Designing an antibody Fv against a bacterial DUF2267 protein

The target is a bacterial DUF2267 domain-containing protein, with this sequence: MPFPSEYQRATDHFCAFLTEVRDRCGYGSSHQAYTTVQGVFQVFRCRLSLADAIRFAGALPVGMRALFIADWDPDEERLPFIDHAQMNCEVSQLRSEHNFSTRTAIEEVATCLWLHVDREKLEAVLAKLPTAAADFWSPV

The starting Fv, its heavy chain (HC) and light chain (LC) each numbered sequentially, is: VH: EVQLLESGGGLVQPGGSLRLSCAASGFKFKRYRMGWVRQAPGKGLEWVSSINSDGFDTYYADSVKGRFTISRDNSKNTLYLQMNSLRAEDTAVYYCAKSLTRIVAWAFAYWGQGTLVTVSS VL: DIQMTQSPSSLSASVGDRVTITCRASQYVMFASNWYQQKPGKAPKLLIYSATTLRSGVPSRFSGSGSGTDFTLTISSLQPEDFATYYCQQSSIKPLTFGQGTKVEIK

Folding the sequences together gives this model.
């Protein structure tokens, strides 16, 4: 076994995840799906303590984990969890030029995430996080 | 602790130029959108200009477009406003402002003390 | 351009009163409306962002409500230190725009 299988298949798994997000959201490209997932992750992680964000990242597959922790300022002011409609507005406004994400991007990405993670592992991590963090990832 | 210190204000004749500077500290300047907001004496707040974190996207109020240029030097943690072709109606206190977070990028959470620009004969 | 129209332009109230300030956007701005407090000779202070979210360290007597075009700032029990001018600001579309301000005077 020259390399762990998780890392050998990471790109294919990540691309399959993005393809599902693209198709559910009706995007024209996987790049739009990528930036939407990035926005959802950024909106979520700024509401967690650093420790809780690391715990959540540990439940993600390799490709998603890398995206989740990328371009992160852990010293940034922490925001409260608010209504999904308001947080979806934040996701859409992260793109300064365009509103590419749907009004339900968080819910749609959540639905896709649950199909592509170890469900028992993610459930165990969310049980240790604030209730609002678990509610964020409620599908549909 | 976030600090924003404006400088470069003063008295200038109509048609003249000034360059405002804003020295930033206490945060990772290069990661945040910045802006200028002005307030004429006895008047309300008016957004003047904003710039994205890398400096490529700039935005201007119609009243200053073509005359003012916002810029930033991320190596010096400094925001600039070059003001050309100044008019009497540009007389105001100019505030340097920082967004709340990278997510809530258009709510101005941190403000400098302001620097007064007076355009008068 | 989106105009933000505040009402009233000024008001006088007693300590302990409930104060309500409204702001109307000329176009739909979702939740992208913010509220600032400014005292004489001082820089503005962000109170509320995204229409309803109270900034950390702002007293709980301040609250915001609304979405779309109609927004409200409420001070549930006015205190002497709340004498100030209040501004709404839309952050949905450039140019960013402020309301004309509401001056709150304590009797």
């Amino acid at each position: 076994m020259p390399f762990p299988s998780e890392y050998q298949r990471a790109t294919d798994h990540f691309c399959a995840f993005l393809t599902e997000v693209r198709d559910r959201c009706g995007y024209g490209s996987s790049h739009q799906a990528y930036t939407t997932v990035q926005g959802v992750f950024q909106v979520f992680r700024c509401r967690l303590s650093l420790a809780d964000a690391i715990r959540f990242a540990g439940a993600l597959p390799v490709g998603m984990r890398a995206l989740f922790i990328a371009d992160w300022d852990p010293d940034e002011e922490r925001l409260p969890f608010i209504d999904h409609a308001q947080m979806n507005c934040e996701v859409s406004q992260l793109r300064s030029e365009h509103n590419f994400s749907t009004r339900t991007a968080i819910e749609e990405v959540a639905t896709c995430l649950w199909l592509h993670v170890d469900r028992e592992k993610l459930e165990a991590v969310l049980a240790k996080l604030p209730t609002a963090a678990a509610d964020f990832w409620s599908p549909v | 602790e976030v600090q924003l210190l404006e400088s470069g204000g003063g008295l200038v004749q109509p048609g003249g130029s000034l360059r405002l500077s804003c020295a930033a500290s206490g945060f990772k300047f290069k990661r945040y959108r910045m802006g200028w907001v002005r307030q004429a004496p006895g008047k309300g707040l008016e957004w003047v200009s904003s710039i994205n974190s890398d400096g490529f996207d700039t935005y201007y109020a119609d009243s200053v477009k073509g005359r003012f240029t916002i810029s930033r030097d991320n190596s010096k943690n400094t925001l600039y406003l070059q003001m050309n072709s100044l008019r009497a109606e540009d007389t105001a206190v100019y505030y340097c402002a920082k967004s709340l977070t990278r997510i809530v990028a258009w709510a101005f959470a941190y403000w400098g003390q302001g620097t007064l620009v007076t355009v008068s004969s | 351009d989106i105009q933000m129209t505040q009402s009233p332009s000024s008001l006088s109230a007693s300590v302990g009163d409930r104060v309500t300030i409204t702001c109307r956007a000329s176009q739909y701005v979702m939740f992208a409306s913010n509220w600032y407090q400014q005292k004489p000779g001082k820089a503005p202070k962000l109170l509320i962002y995204s229409a309803t979210t109270l900034r950390s360290g702002v007293p709980s007597r301040f609250s915001g409500s609304g979405s779309g075009t109609d927004f409200t700032l409420t001070i549930s029990s006015l205190q002497p230190e709340d004498f100030a001018t209040y501004y709404c600001q839309q952050s949905s579309i450039k140019p960013l725009t402020f309301g004309q301000g509401t001056k709150v005077e304590i009797k």

None of these binders has been made or assayed, so every structure and outcome is a prediction.

What happens when the starting design receives HC Tyr32Trp + LC Phe31Trp? Predicted binding is reduced, and the starting design remains the running best. In CDR-H1, HC Tyr32 hydrogen-bonds to target Asp73 and lies against Glu76, while in CDR-L1, LC Phe31 rests on the target's helical Ala85 and Gln86. The candidate yields no reliable model of the complex, so its contacts are unknown. Tryptophan may be too bulky at one site or both, but neither substitution can be singled out.

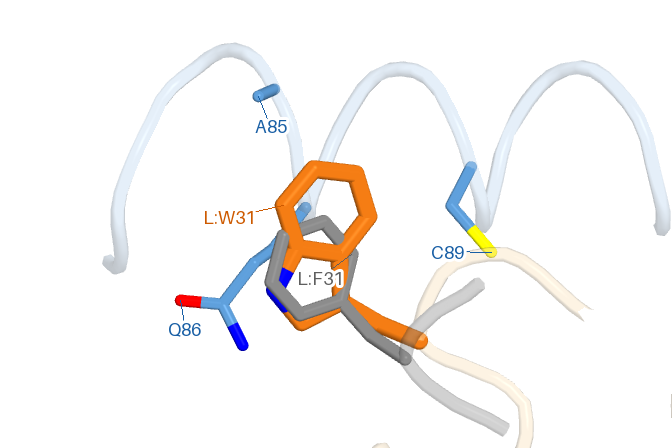
LC Phe31Trp near target Ala85, Gln86 and Cys89, with the old side chain in gray, the new one in orange and target residues in blue. Only one of the repeated predictions is pictured each time, with dashes for its possible hydrogen bonds; only those that persist from model to model count as bonds in the text.

How does LC Thr53Val fare? It is favored by the calculation and becomes the running best. This CDR-L2 residue trades contact with target Pro80 for contact with Ile82 in the same loop. Valine is about the size of threonine but has a methyl in place of the hydroxyl, which probably suits these nonpolar neighbors better.

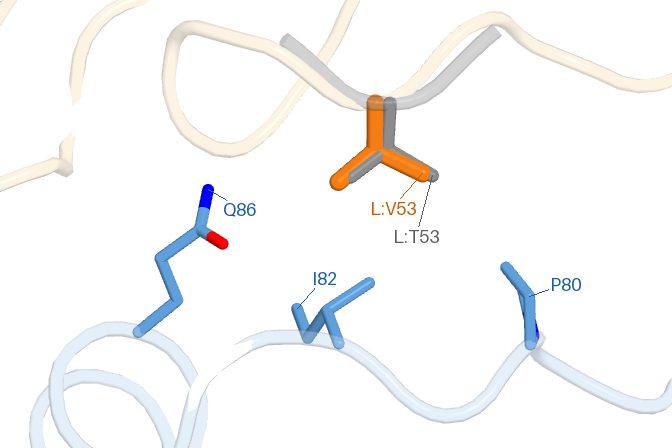
LC Thr53Val beside target Pro80, Ile82 and Gln86.

What is the effect of HC Arg31Leu + HC Ile103Val? Predicted affinity is higher, and both substitutions are carried forward. In CDR-H1, HC Arg31 forms a salt bridge and a backbone hydrogen bond with target Asp71; leucine gives these up but still leans on Asp73. In CDR-H3, HC Ile103 touches target Gln42, Cys46, Glu90 and Leu94, and the smaller valine settles against Gln42, Val43 and Cys46, all on one helix.

Nearby, HC Tyr32 gains hydrogen bonds to target Asp73 and Glu76, and HC Arg102 exchanges its salt bridge with Asp71 for simple packing. A closer fit may outweigh the lost charge pairs, though the credit cannot be divided between the substitutions.

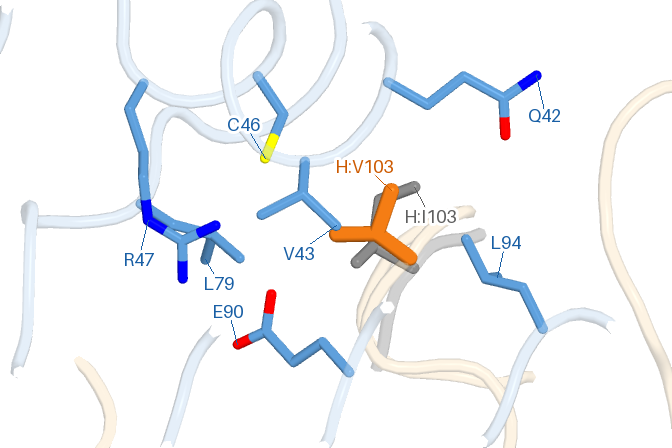
HC Ile103Val among target Gln42, Val43, Cys46, Glu90 and Leu94.

Where does LC Met30Asp lead? This candidate outperforms the running best in silico and replaces it. Methionine and aspartate both sit against target Cys89 from CDR-L1, so the contacts do not explain the gain. A short, charged side chain might be more comfortable here if the site is partly exposed to water.

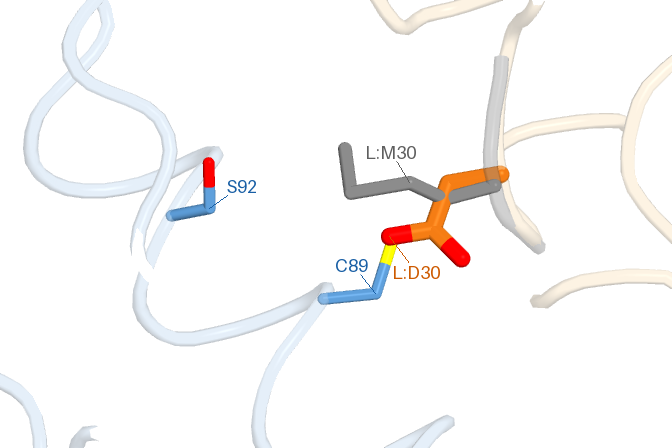
LC Met30Asp next to target Cys89 and Ser92.

Does HC Lys28Thr make a difference? Predicted binding is essentially unchanged, and the lysine stays. From CDR-H1 it lies along target Asp73 and forms a salt bridge with it, whereas threonine only grazes that residue. HC Leu31 picks up contact with target Asp71. The salt bridge seems to be worth little, as is common for charge pairs on a protein surface.

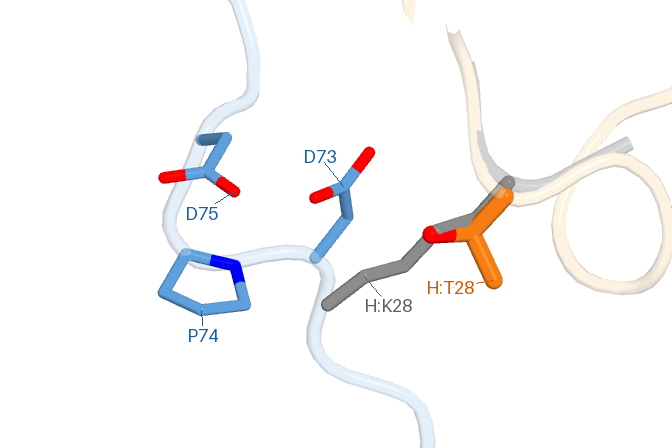
HC Lys28Thr by target Asp73, Pro74 and Asp75.

What does HC Val103Tyr do? Predicted affinity is far lower, so the running best keeps its valine. Tyrosine retains contact with target Gln42 and Cys46, loses Val43, reaches Glu76 and Leu94, and hydrogen-bonds to Arg45 and Glu76. LC Lys94 also gains a salt bridge with target Glu97.

However, HC Tyr32 and HC Thr101 no longer press against target Glu76, and the backbone of HC Arg102 loses its hydrogen bond to it. The large ring probably crowds the site and dislodges its neighbors from Glu76, at a cost the new bonds cannot repay.

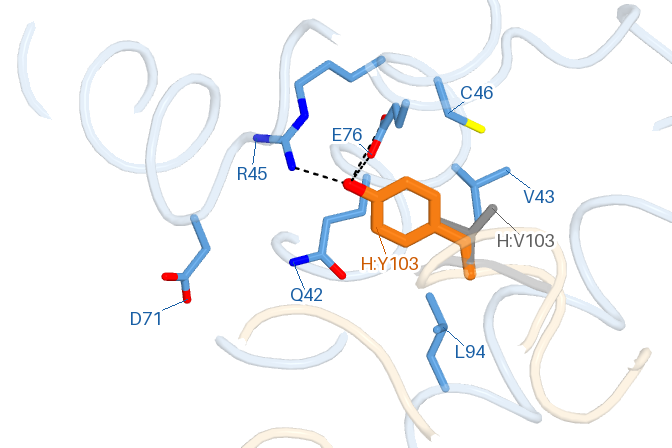
HC Val103Tyr among target Gln42, Val43, Arg45, Cys46, Glu76 and Leu94.

How does the calculation treat HC Arg102Gln? The substitution is predicted to boost binding and joins the running best. In CDR-H3, the arginine hydrogen-bonds to the backbone of target Asp71, but its positive charge sits close to target Arg45. Glutamine keeps that bond and the hold on Glu76, and adds a hydrogen bond to the backbone of Asp73. HC Leu31 gains contact with target Asp71, and HC Trp106 and LC Ala32 with target Gln93. The likely lesson is that a neutral amide can satisfy the loop's backbone without repelling Arg45.

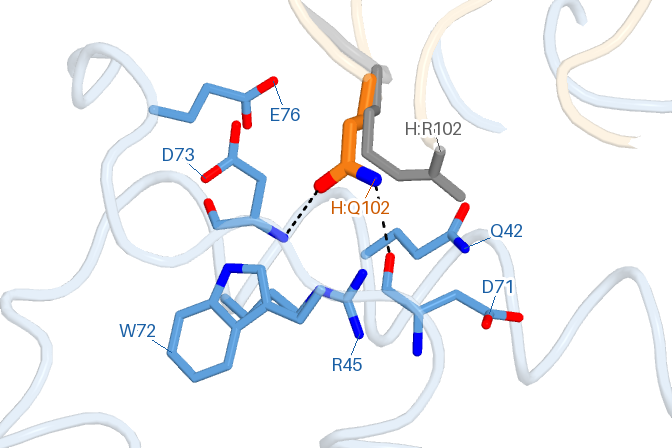
HC Arg102Gln with target Arg45, Asp71, Trp72, Asp73 and Glu76.

What comes of LC Ser92Tyr? The candidate is about level with the running best in silico and is not kept. Serine in CDR-L3 only brushes target Asn99, and tyrosine only brushes Gln93. Even the larger side chain appears to find little to hold here.

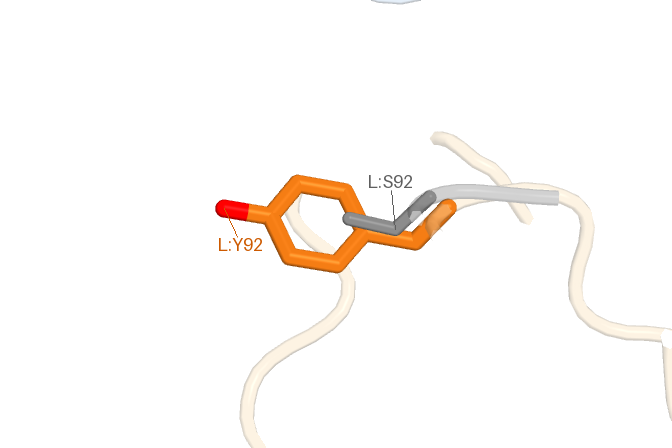
LC Ser92Tyr, with no target residue near enough to be drawn.

And what of HC Tyr32His + LC Ser92Tyr? Predicted affinity is much the same, and neither substitution is adopted. HC Tyr32 touches and hydrogen-bonds to both target Asp73 and Glu76, while the shorter histidine engages only Asp73. LC Tyr92 now hydrogen-bonds to target Asn99. Elsewhere, HC Gln102 gains packing on target Asp73, and HC Val103 loses contact with Glu90. Since LC Ser92Tyr is neutral alone, histidine seems tolerated, although small gains and losses could be canceling.

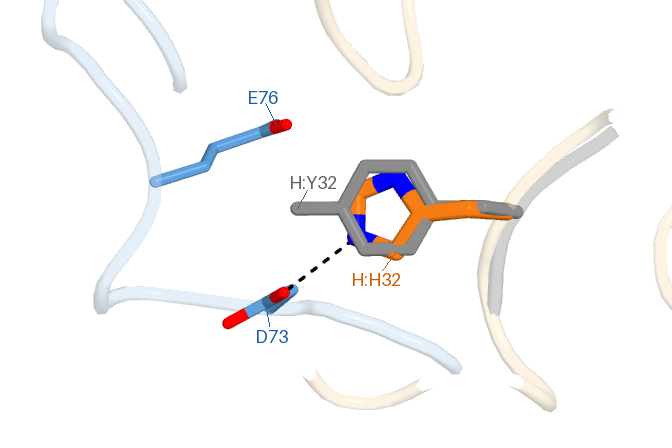
HC Tyr32His beside target Asp73 and Glu76.

Does HC Val104Leu shift the result? The calculation shows no clear preference, so valine remains. In CDR-H3, valine hardly reaches target Leu79 and Glu90, while the longer leucine makes firm contact with both. HC Gln102, however, stops packing against target Glu76, which may offset the added surface.

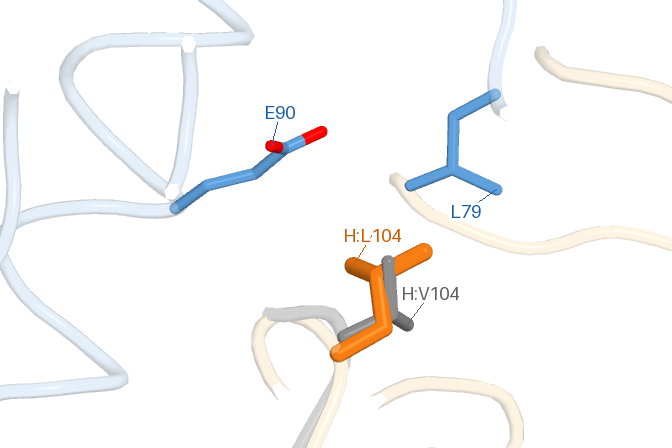
HC Val104Leu near target Leu79 and Glu90.

How does LC Lys94His compare? It leaves predicted binding about where it is, and the running best stands. The CDR-L3 lysine lies against target Glu97, whereas histidine hydrogen-bonds to Ser96, and HC Trp106 loses its packing on target Gln93. This looks like an even exchange at the edge of the interface.

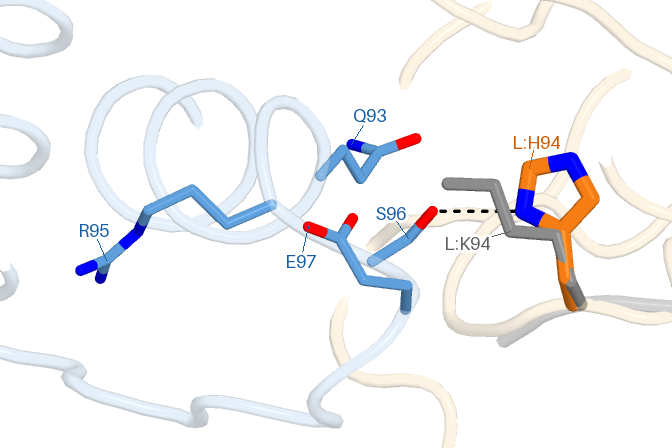
LC Lys94His with target Gln93, Arg95, Ser96 and Glu97.

What follows from HC Arg33Val? Predicted affinity holds roughly steady, and the candidate is set aside. The CDR-H1 arginine makes only glancing contact with target Leu94, and valine makes no lasting contact at all. There is apparently little here to lose.

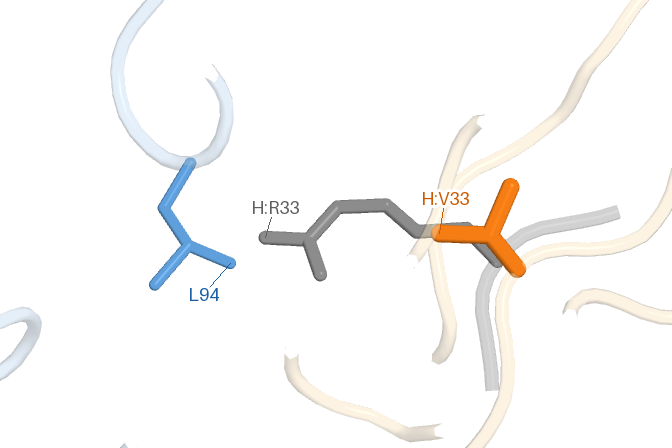
HC Arg33Val near target Leu94.

Does HC Tyr59Leu matter? It is neither favored nor disfavored, and the tyrosine is retained. From CDR-H2, tyrosine just skims target Glu97, while leucine has no consistent contact with the target. HC Leu31 also slips away from target Asp71. Neither contact seems to carry much weight.

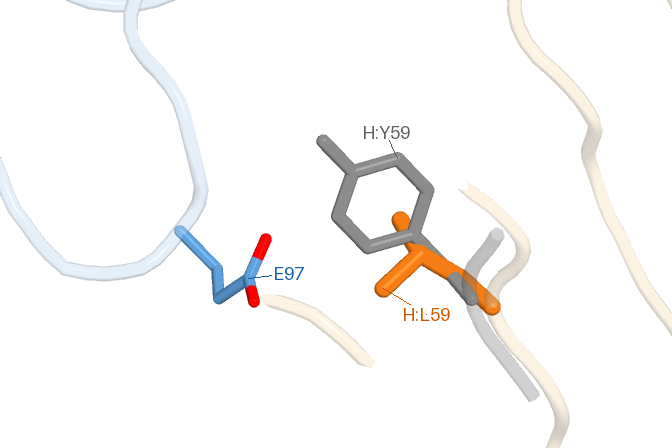
HC Tyr59Leu near target Glu97.

What is the outcome of HC Lys28Ala? Predicted binding is about the same, so the running best is unaltered. The lysine by now forms salt bridges with target Asp73 and Asp75, and alanine loses these, scarcely touching Asp73. Together with the threonine result, this suggests that the charge is dispensable.

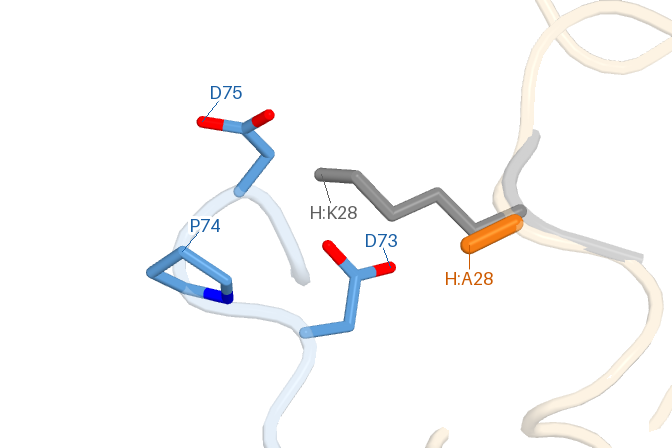
HC Lys28Ala by target Asp73, Pro74 and Asp75.

What happens with HC Arg33Pro? The candidate performs on a par with the running best in silico and is not carried forward. Like valine, proline gives up the faint contact with target Leu94 and forms no stable replacement. The modelled loop seems to accept even proline's backbone constraint.

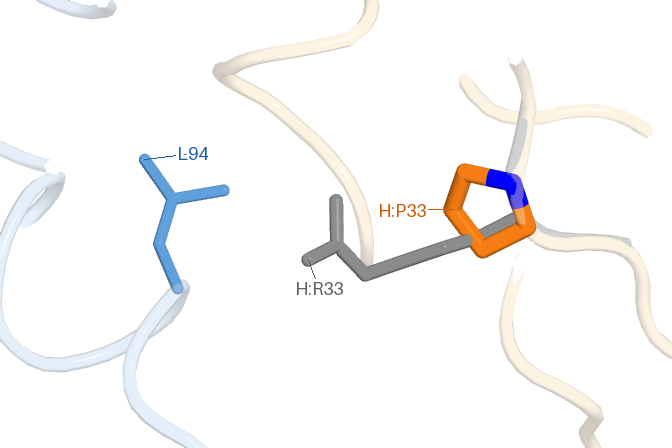
HC Arg33Pro near target Leu94.

The best design overall combines HC Arg31Leu + HC Arg102Gln + HC Ile103Val + LC Met30Asp + LC Thr53Val. Its predicted binding is greatly improved over the start, and its interface is modelled with confidence.

Its sequence is: VH: EVQLLESGGGLVQPGGSLRLSCAASGFKFKLYRMGWVRQAPGKGLEWVSSINSDGFDTYYADSVKGRFTISRDNSKNTLYLQMNSLRAEDTAVYYCAKSLTQVVAWAFAYWGQGTLVTVSS VL: DIQMTQSPSSLSASVGDRVTITCRASQYVDFASNWYQQKPGKAPKLLIYSATVLRSGVPSRFSGSGSGTDFTLTISSLQPEDFATYYCQQSSIKPLTFGQGTKVEIK

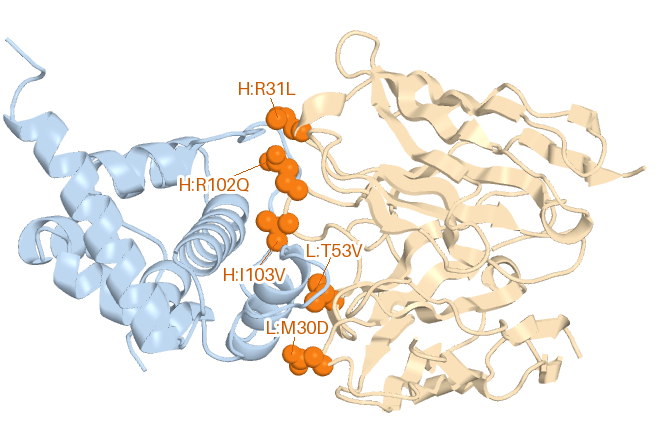
The whole final complex, with the target in pale blue, the binder in pale orange and the side chains that differ from the start as orange spheres.

For this target, the predictions favor a compact nonpolar residue at HC 103, against target Gln42, Val43 and Cys46, and a neutral hydrogen-bonding residue at HC 102, facing the backbone of Asp71 and Asp73. HC Tyr32 and HC Thr101 complete the hold on target Glu76, and leucine serves at HC 31, though it is tried only alongside HC Val103. Acidic as this target loop is, fit and hydrogen bonds appear to count for more than salt bridges.

On the light chain, the predictions favor valine at LC 53 against target Ile82 and aspartate at LC 30 beside Cys89. LC Phe31, LC Ser50 and LC Thr52 meet the target helix around Gln86, while LC Ala32, LC Ser91 and HC Trp106 meet Gln93. The substitutions tried at HC 28, 33, 59 and 104 and at LC 92 and 94 make little predicted difference. The calculation argues against a positive charge near target Arg45, against tryptophans at HC 32 and LC 31 together, and most strongly against a bulky ring at HC 103.